Biochemist: The target is cysteine dioxygenase from Pseudomonadota, with this sequence: MQNKLQTFVEAINETLAGNPSEEELLDQLKGPFGELIAKDDWLEERYAQPHPDYYQQYLMHLDPQERFSVVSFVWGPGQKTPVHNHTVWGMVGMLRGAEISTRYAAPQPGTEMQILGEDRLEPGMMDLVSPAIGDIHAVRNAFDDQPSISIHVYGANIGKVSRNVFDPTTGMRKDFVSGFSNAG

The starting design is a 66-residue minibinder: MSEAEKHFAKLERLIREGGKAEKLIPAYIARNAYRRAVREGDKEFAEKALKILERELAEFERRFMN

The predicted pose of the binder on its target:
């Protein structure tokens, strides 16, 4: 049986060996990432378990040089993130269920944050984030009565990246680190 | 009780009492980051995570407990 996660990791390693720009990297990874999220037939159950109180972030693969990490995000019914940034590139692919992503403009302190748009991700669809593309959003499960799962790839050990959460009514930011749910 | 243990107990109580649990998600995440960092022996990251947890609990109490 083919290990789709390992196949994707090999594609990332091969692409990185060419020393691509960030734009080239994301463009080259769209195909392999699309194949990873095309069917919900490879995700191990330990990375698919919702929690009743808050969304879960399961680290599935951490590059030994910490150049990237692959994470399963499991959204219980109605669960959502705060408004946050990433500071690194990322790819979000919907595997199971659906999620709604609300994109925000860079904040002006003391002012309500501007919503730039909202997208619904269905299984097989992906979204890209980076400081260059725009990396501030909030995500919620599209369903109030079933879990959803998205696969995320980030250009760092994302659990240790210092980044921000934002109060959308004031534009004020605070330090944020995410860790992972399966680490403790 | 250590400082970390005091913060963990406070967080668990505040989550259990409900009402504004979504405002505590950053605190919950910081606790998980701290626990992982301690398990991995990463003292510097553990200290960062603990400071974030402390901040979030203090802000929650200031904003929502009066």
């Amino acid at each position: 049986m083919q290990n789709k996660l390992q196949t994707f990791v090999e594609a990332i390693n091969e692409t990185l060996a060419g020393n691509p720009s960030e734009e080239e990297l994301l463009d080259q990874l769209k195909g392999p990432f699309g194949e990873l999220i095309a069917k919900d037939d490879w995700l191990e159950e330990r990375y698919a378990q919702p929690h009743p109180d808050y969304y879960q972030q399961y680290l599935m693969h951490l590059d030994p040089q910490e150049r990237f990490s692959v994470v399963s995000f499991v959204w219980g019914p109605g669960q959502k993130t705060p408004v946050h940034n990433h500071t690194v590139w990322g790819m979000v692919g919907m595997l199971r269920g659906a999620e709604i992503s609300t994109r925000y403009a860079a904040p002006q302190p003391g002012t309500e944050m501007q919503i730039l748009g909202e997208d619904r991700l269905e299984p097989g669809m992906m979204d890209l984030v980076s400081p260059a593309i725009g990396d501030i959003h909030a995500v919620r499960n599209a369903f109030d009565d079933q879990p959803s799962i998205s696969i995320h790839v980030y250009g760092a050990n994302i659990g240790k990246v210092s980044r921000n959460v934002f109060d959308p009514t004031t534009g004020m930011r605070k330090d944020f680190v995410s860790g992972f749910s399966n680490a403790g | 009780m250590s400082e970390a243990e005091k913060h963990f107990a406070k967080l668990e109580r505040l989550i259990r009492e409900g009402g504004k649990a979504e405002k505590l998600i950053p605190a919950y995440i910081a606790r998980n980051a701290y626990r992982r960092a301690v398990r991995e022996g990463d003292k510097e990251f553990a200290e960062k995570a603990l400071k974030i947890l402390e901040r979030e609990l203090a802000e929650f109490e200031r904003r929502f407990m009066n």

Nothing here is measured in a lab; the structures and the effect of each edit are all computed predictions.

The first candidate makes the edit K48F in the binder's third helix, where the lysine hydrogen-bonds to target S162 and rests against target V177. What happens?

Structural biologist: It ranks lower, so the starting design remains the running best. The candidate cannot be placed reliably on the target, which leaves no new contacts to describe. Phenylalanine's side chain cannot donate that hydrogen bond, so the site may prefer a flexible, polar residue.

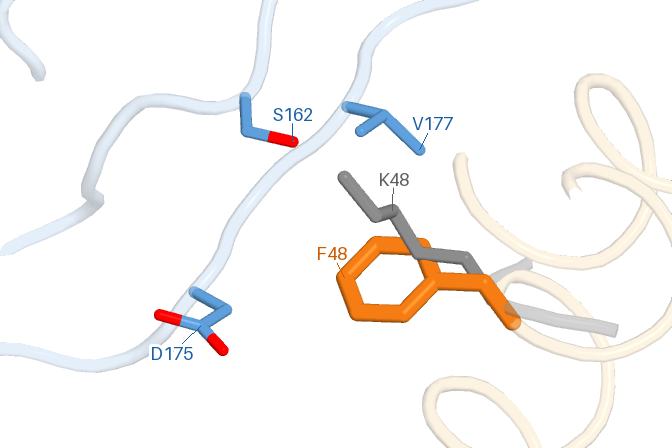
Binder edit K48F overlaid on the earlier pose, with the old side chain in gray, the new one in orange, and target S162, D175 and V177 in blue. Each close-up shows one of several predicted models, with close polar atoms joined by dashes; the discussion ignores those that don't recur across predictions.

Biochemist: On the same helix, binder E56 forms a salt bridge with target K174. What about E56L?

Structural biologist: This candidate is predicted to bind more weakly and is set aside. Its position on the target is uncertain, but a likely cost is the negative charge that pairs with the lysine.

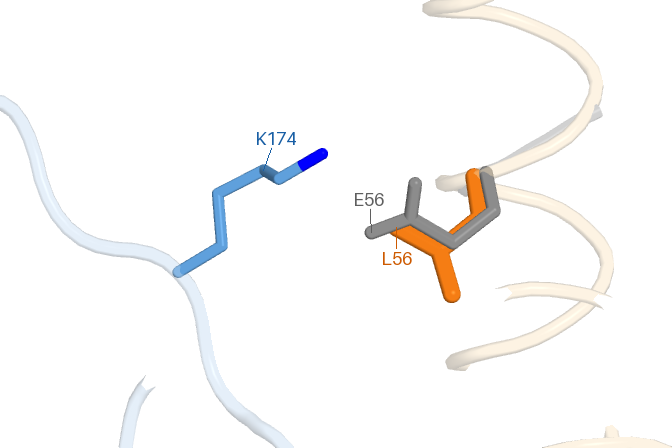
Binder edit E56L overlaid on the earlier pose, beside target K174.

Biochemist: Suppose D42W and E56W come together. Binder D42, in a loop, makes a salt bridge with target K160, as E56 does with target K174.

Structural biologist: The pair ranks lower, and neither edit is kept. No dependable binding pose emerges. Trading acids for bulky, neutral rings probably suits these lysines poorly, though I cannot divide the loss between the edits.

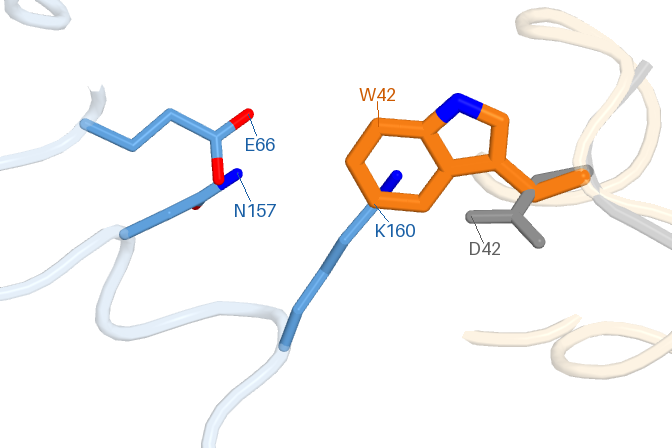
Binder edit D42W overlaid on the earlier pose, near target E66, N157 and K160.

Biochemist: Binder E59 also makes a salt bridge with target K174. How does E59R fare?

Structural biologist: Lower than the starting design, which stays the running best. The placement is again unreliable, but reversing the charge would plausibly turn attraction to that lysine into repulsion.

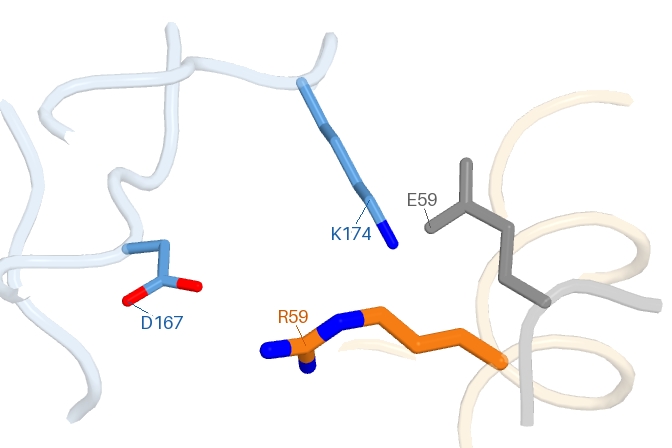
Binder edit E59R with target D167 and K174.

Biochemist: In the binder's second helix, I29 lies against target Y55, F176 and S178. What does I29Y do?

Structural biologist: It is predicted to bind far more tightly and becomes the running best. The tyrosine keeps those neighbors and adds a hydrogen bond to the backbone of target Y55. Elsewhere, binder I15 and A21 settle against target Y54, with A21 also hydrogen-bonding to it through the backbone, while binder E40 loses its salt bridge to target K160. The gain could come from the tyrosine itself or from a better seating of the whole binder.

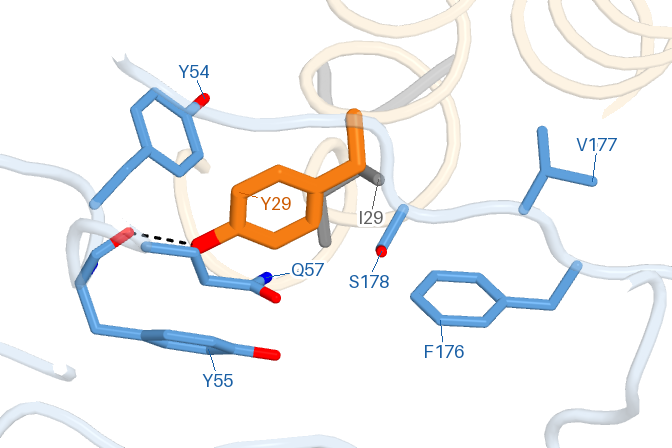
Binder edit I29Y among target Y54, Y55, F176 and S178.

Biochemist: Nearby, binder P26 only grazes target F176. And with P26L?

Structural biologist: That ranks higher, so the running best now carries I29Y and P26L. Leucine nestles against target V165 and F176. Binder I25 also gains contact with target Y55, and binder R55 forms a salt bridge with target D175, which binder I52 stops touching. Leucine probably covers this nonpolar patch better than proline, and it restores a backbone NH, which may help the helix.

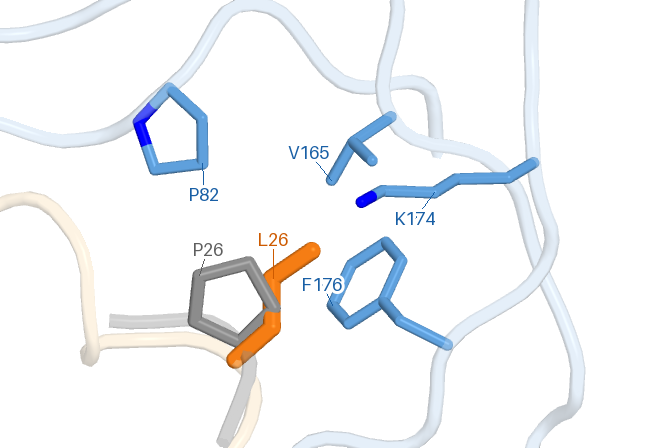
Binder edit P26L with target P82, V165, K174 and F176.

Biochemist: The next candidate combines I15A and E22K. Binder I15, in the first helix, touches target Y54, and binder E22 has a salt bridge with target K80.

Structural biologist: It is predicted to bind much more weakly, and the running best stands. There is no trustworthy pose to inspect. One edit trims a nonpolar contact and the other puts a positive charge near a lysine, so either or both could be responsible.

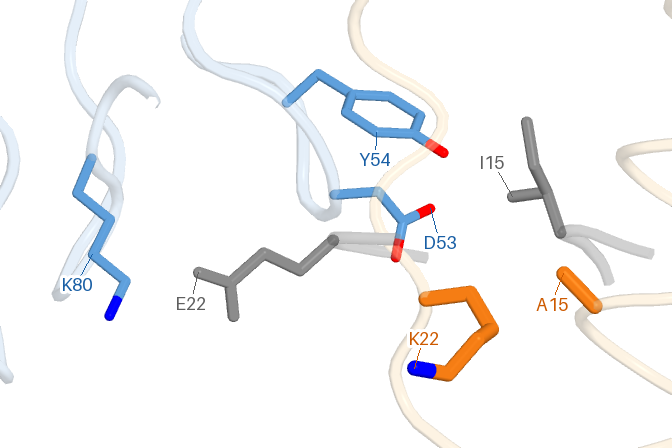
Binder edits I15A and E22K overlaid on the earlier pose, with target D53, Y54 and K80.

Biochemist: Binder Y29 hydrogen-bonds to target Y55 and lies against it, along with target F176 and S178. What comes of Y29G?

Structural biologist: The rank is about the same, and the running best keeps its tyrosine. Glycine merely brushes target V177, S178 and G179, so the ring and its hydrogen bond appear dispensable here. Perhaps I29Y helps mainly by removing an awkward, beta-branched isoleucine, or perhaps binder L26 now supplies enough grip to do without the ring.

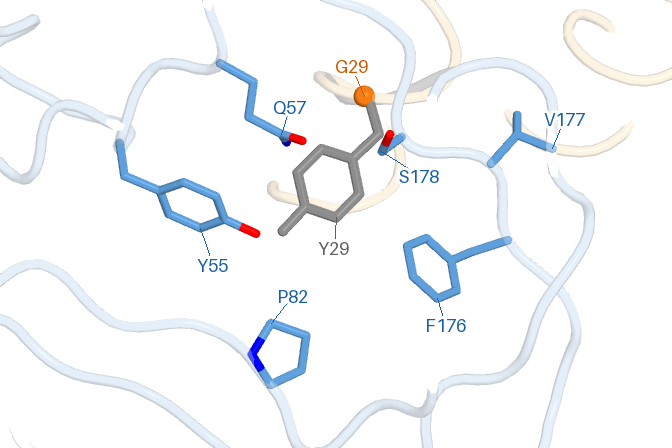
Binder edit Y29G near target Y55, F176, V177 and S178.

Biochemist: And I25G? That binder isoleucine sits against target Y54, Y55 and P82.

Structural biologist: This one ranks far lower and is dropped. Glycine makes no lasting contact with the target. Also gone are binder Y28's hydrogen bond to target Q56, binder I52's contact with target F176, and binder R55's salt bridge to target D175. I infer that the isoleucine anchors the binder among those rings, although glycine may loosen the helix as well.

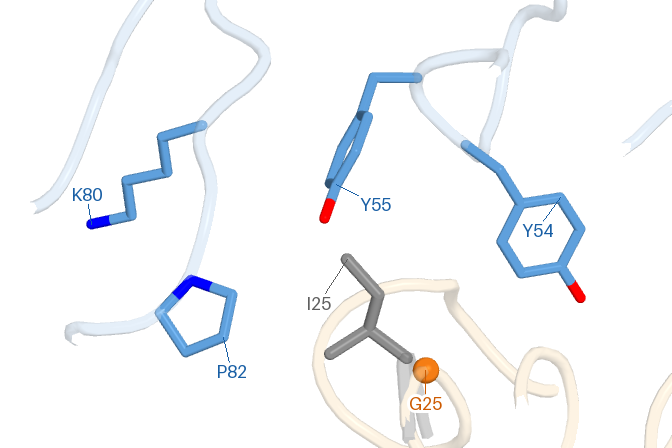
Binder edit I25G with target Y54, Y55, K80 and P82.

Biochemist: Binder R31, also in the second helix, has no consistent contact with the target. What does R31Q change?

Structural biologist: Predicted binding is essentially unchanged, and the edit is not carried forward. Glutamine does not engage the target either, which probably explains why the charge matters little.

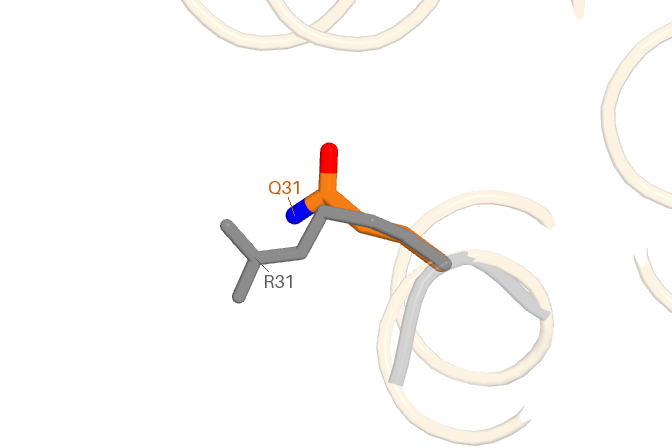
Binder edit R31Q, with no target residue near enough to be drawn.

Biochemist: Back to binder I15 and its contact with target Y54. How does I15Q compare?

Structural biologist: It ranks about level with the running best, which stays. Glutamine still leans on target Y54 and adds a hydrogen bond to it, while binder A21 no longer packs against that ring. These changes may offset each other, or the position may simply contribute little.

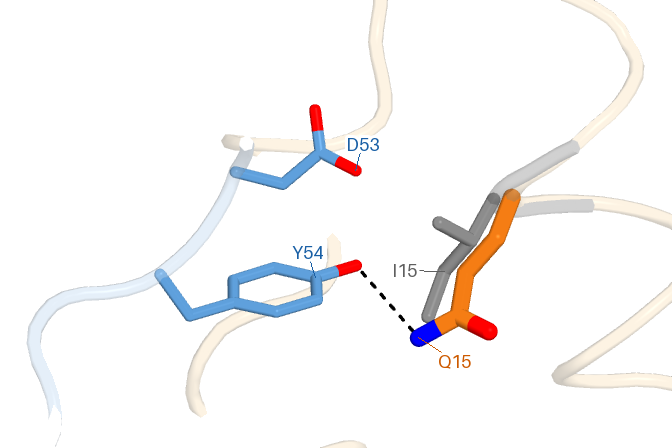
Binder edit I15Q beside target D53 and Y54.

Biochemist: In the third helix, binder F45 presses against target K160 and V177. What about F45Y?

Structural biologist: The prediction is roughly a tie, so phenylalanine stays. Tyrosine keeps those contacts and hydrogen-bonds to the backbone of target G159, but binder R36 loses touch with target A183, and binder I52 with target V177. A hydroxyl must give up water to make such a bond, so the net benefit may be negligible.

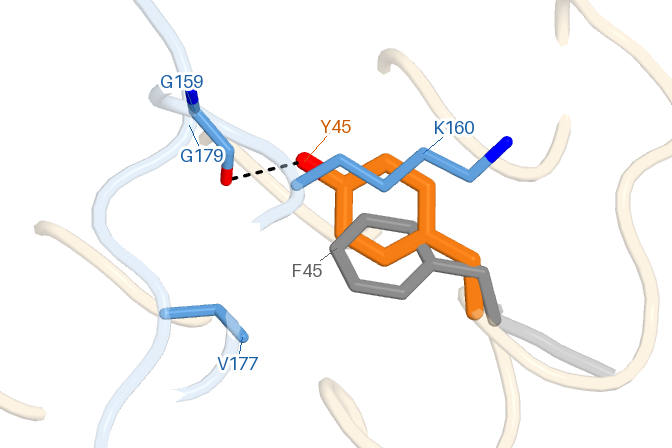
Binder edit F45Y with target G159, K160, V177 and G179.

Biochemist: Binder Y28 rests on target Y54 and hydrogen-bonds to target Q56. Where does Y28E land?

Structural biologist: At about the same rank, and it is not adopted. Glutamate still lies against target Y54 but lacks the hydrogen bond. Apparently neither that bond nor an aromatic ring is essential here.

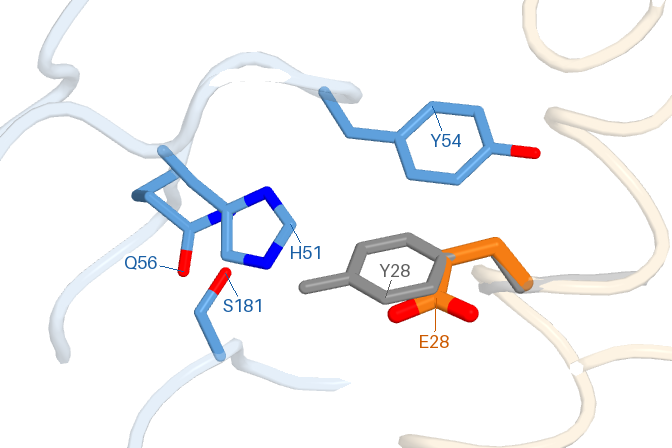
Binder edit Y28E among target H51, Y54, Q56 and S181.

Biochemist: Now take I15A with Y29G. Binder I15 touches target Y54, while binder Y29 contacts target Y55, F176 and S178 and hydrogen-bonds to the first of them.

Structural biologist: This candidate is predicted to bind more tightly, and both edits enter the running best. Alanine holds no stable contact, and glycine only skims target V177, S178 and G179. However, binder E12 now lies against target Y54 and hydrogen-bonds to it, as binder A21 lets go of that residue, and binder R16 gains a salt bridge with target D53.

The smaller side chains may let the first helix settle differently. Y29G alone is neutral and I15A is never seen alone, so the gain belongs to the pair. It also points to E22K as the likelier culprit in the earlier pairing with I15A, without proving it.

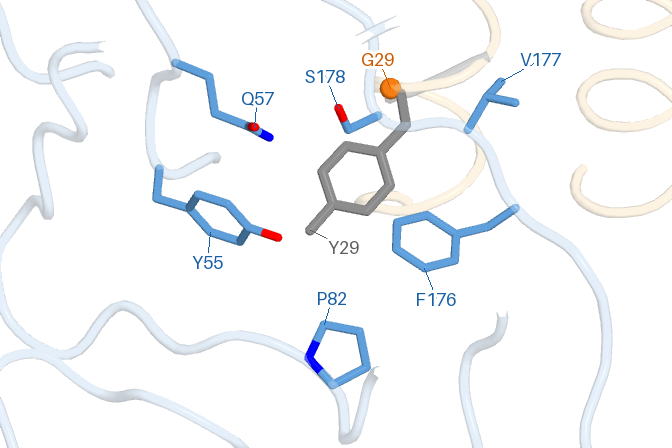
Binder edit Y29G with target Y55, Q57, P82, F176, V177 and S178.

Biochemist: Binder A30, in the second helix, just reaches target V177. What follows from A30I?

Structural biologist: The candidate ranks lower, so alanine remains. Isoleucine does make fuller contact with target V177, and binder N32 gains a hydrogen bond to the backbone of target F180. Yet binder E12 loses its packing against target Y54, and binder I52 loses target D175 and F176. The extra bulk may wedge other parts of the interface apart.

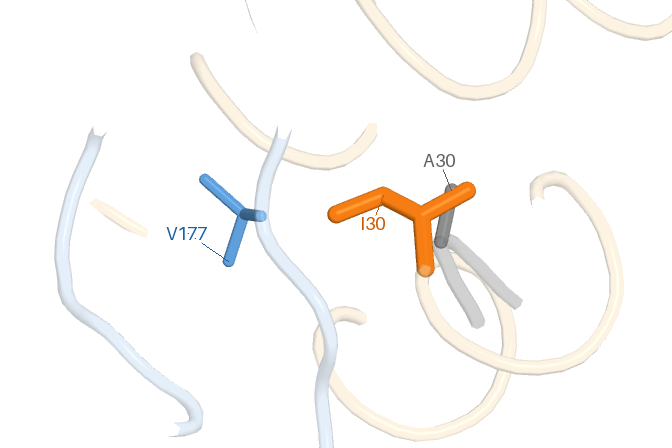
Binder edit A30I next to target V177.

Biochemist: Binder R16 has that salt bridge with target D53. What is the effect of R16K?

Structural biologist: The rank hardly moves, and the running best keeps arginine. Lysine forms the same bridge, suggesting that either positive side chain serves.

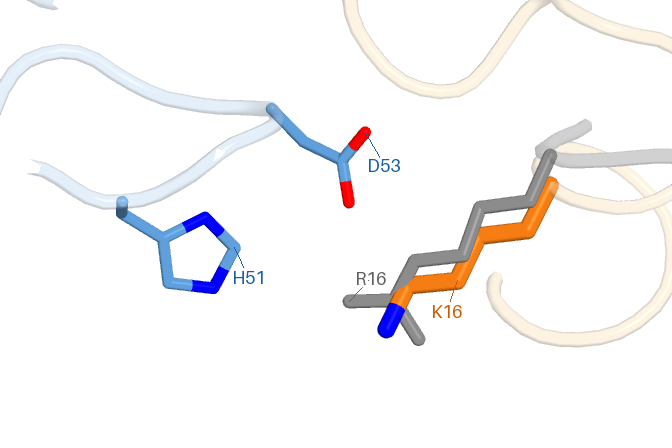
Binder edit R16K with target H51 and D53.

Biochemist: Which design is best overall?

Structural biologist: The one that differs from the start by I15A, P26L and I29G, the last by way of tyrosine. It ranks far higher than the starting design, and its interface is predicted with confidence. Its sequence is: MSEAEKHFAKLERLAREGGKAEKLILAYGARNAYRRAVREGDKEFAEKALKILERELAEFERRFMN

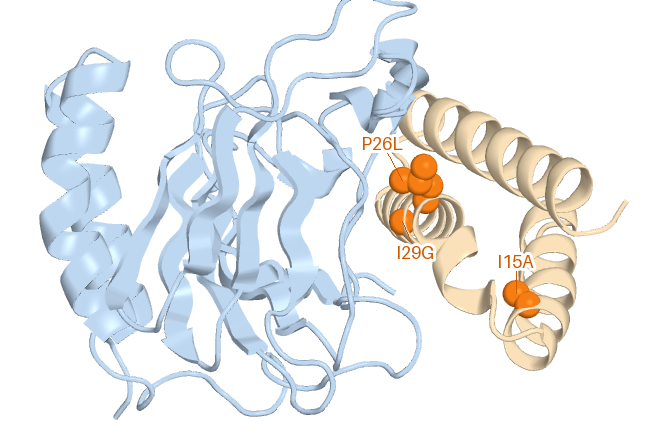
The whole final complex, with the target in pale blue, the binder in pale orange, and side chains that differ from the start as orange spheres.

Biochemist: So what does this target want from a binder?

Structural biologist: The predictions favor nonpolar anchors on the second helix: binder I25 against target Y54 and Y55, and binder L26 against target V165 and F176. On the third helix, binder F45 and I52 extend the packing around target V177, with tyrosine serving about as well at 45.

Around that core, they favor complementary polar groups: acids at binder 42 and 56 for target K160 and K174, a positive residue at binder 16 for target D53, and binder K48 for its hydrogen bond to target S162. The glutamates at binder 22 and 59 seem worth keeping too, although their salt bridges do not appear in the final interface.

Binder positions 28 and 31 tolerate the edits tried. Position 29 does well with tyrosine or glycine, and best with glycine alongside alanine at 15. The predictions argue against isoleucine at binder 29 or 30, stripping the side chain from 25, phenylalanine at 48, and replacing the acids near target lysines with nonpolar or positive residues. An added contact need not improve predicted binding, so judge each edit by what happens across the whole interface.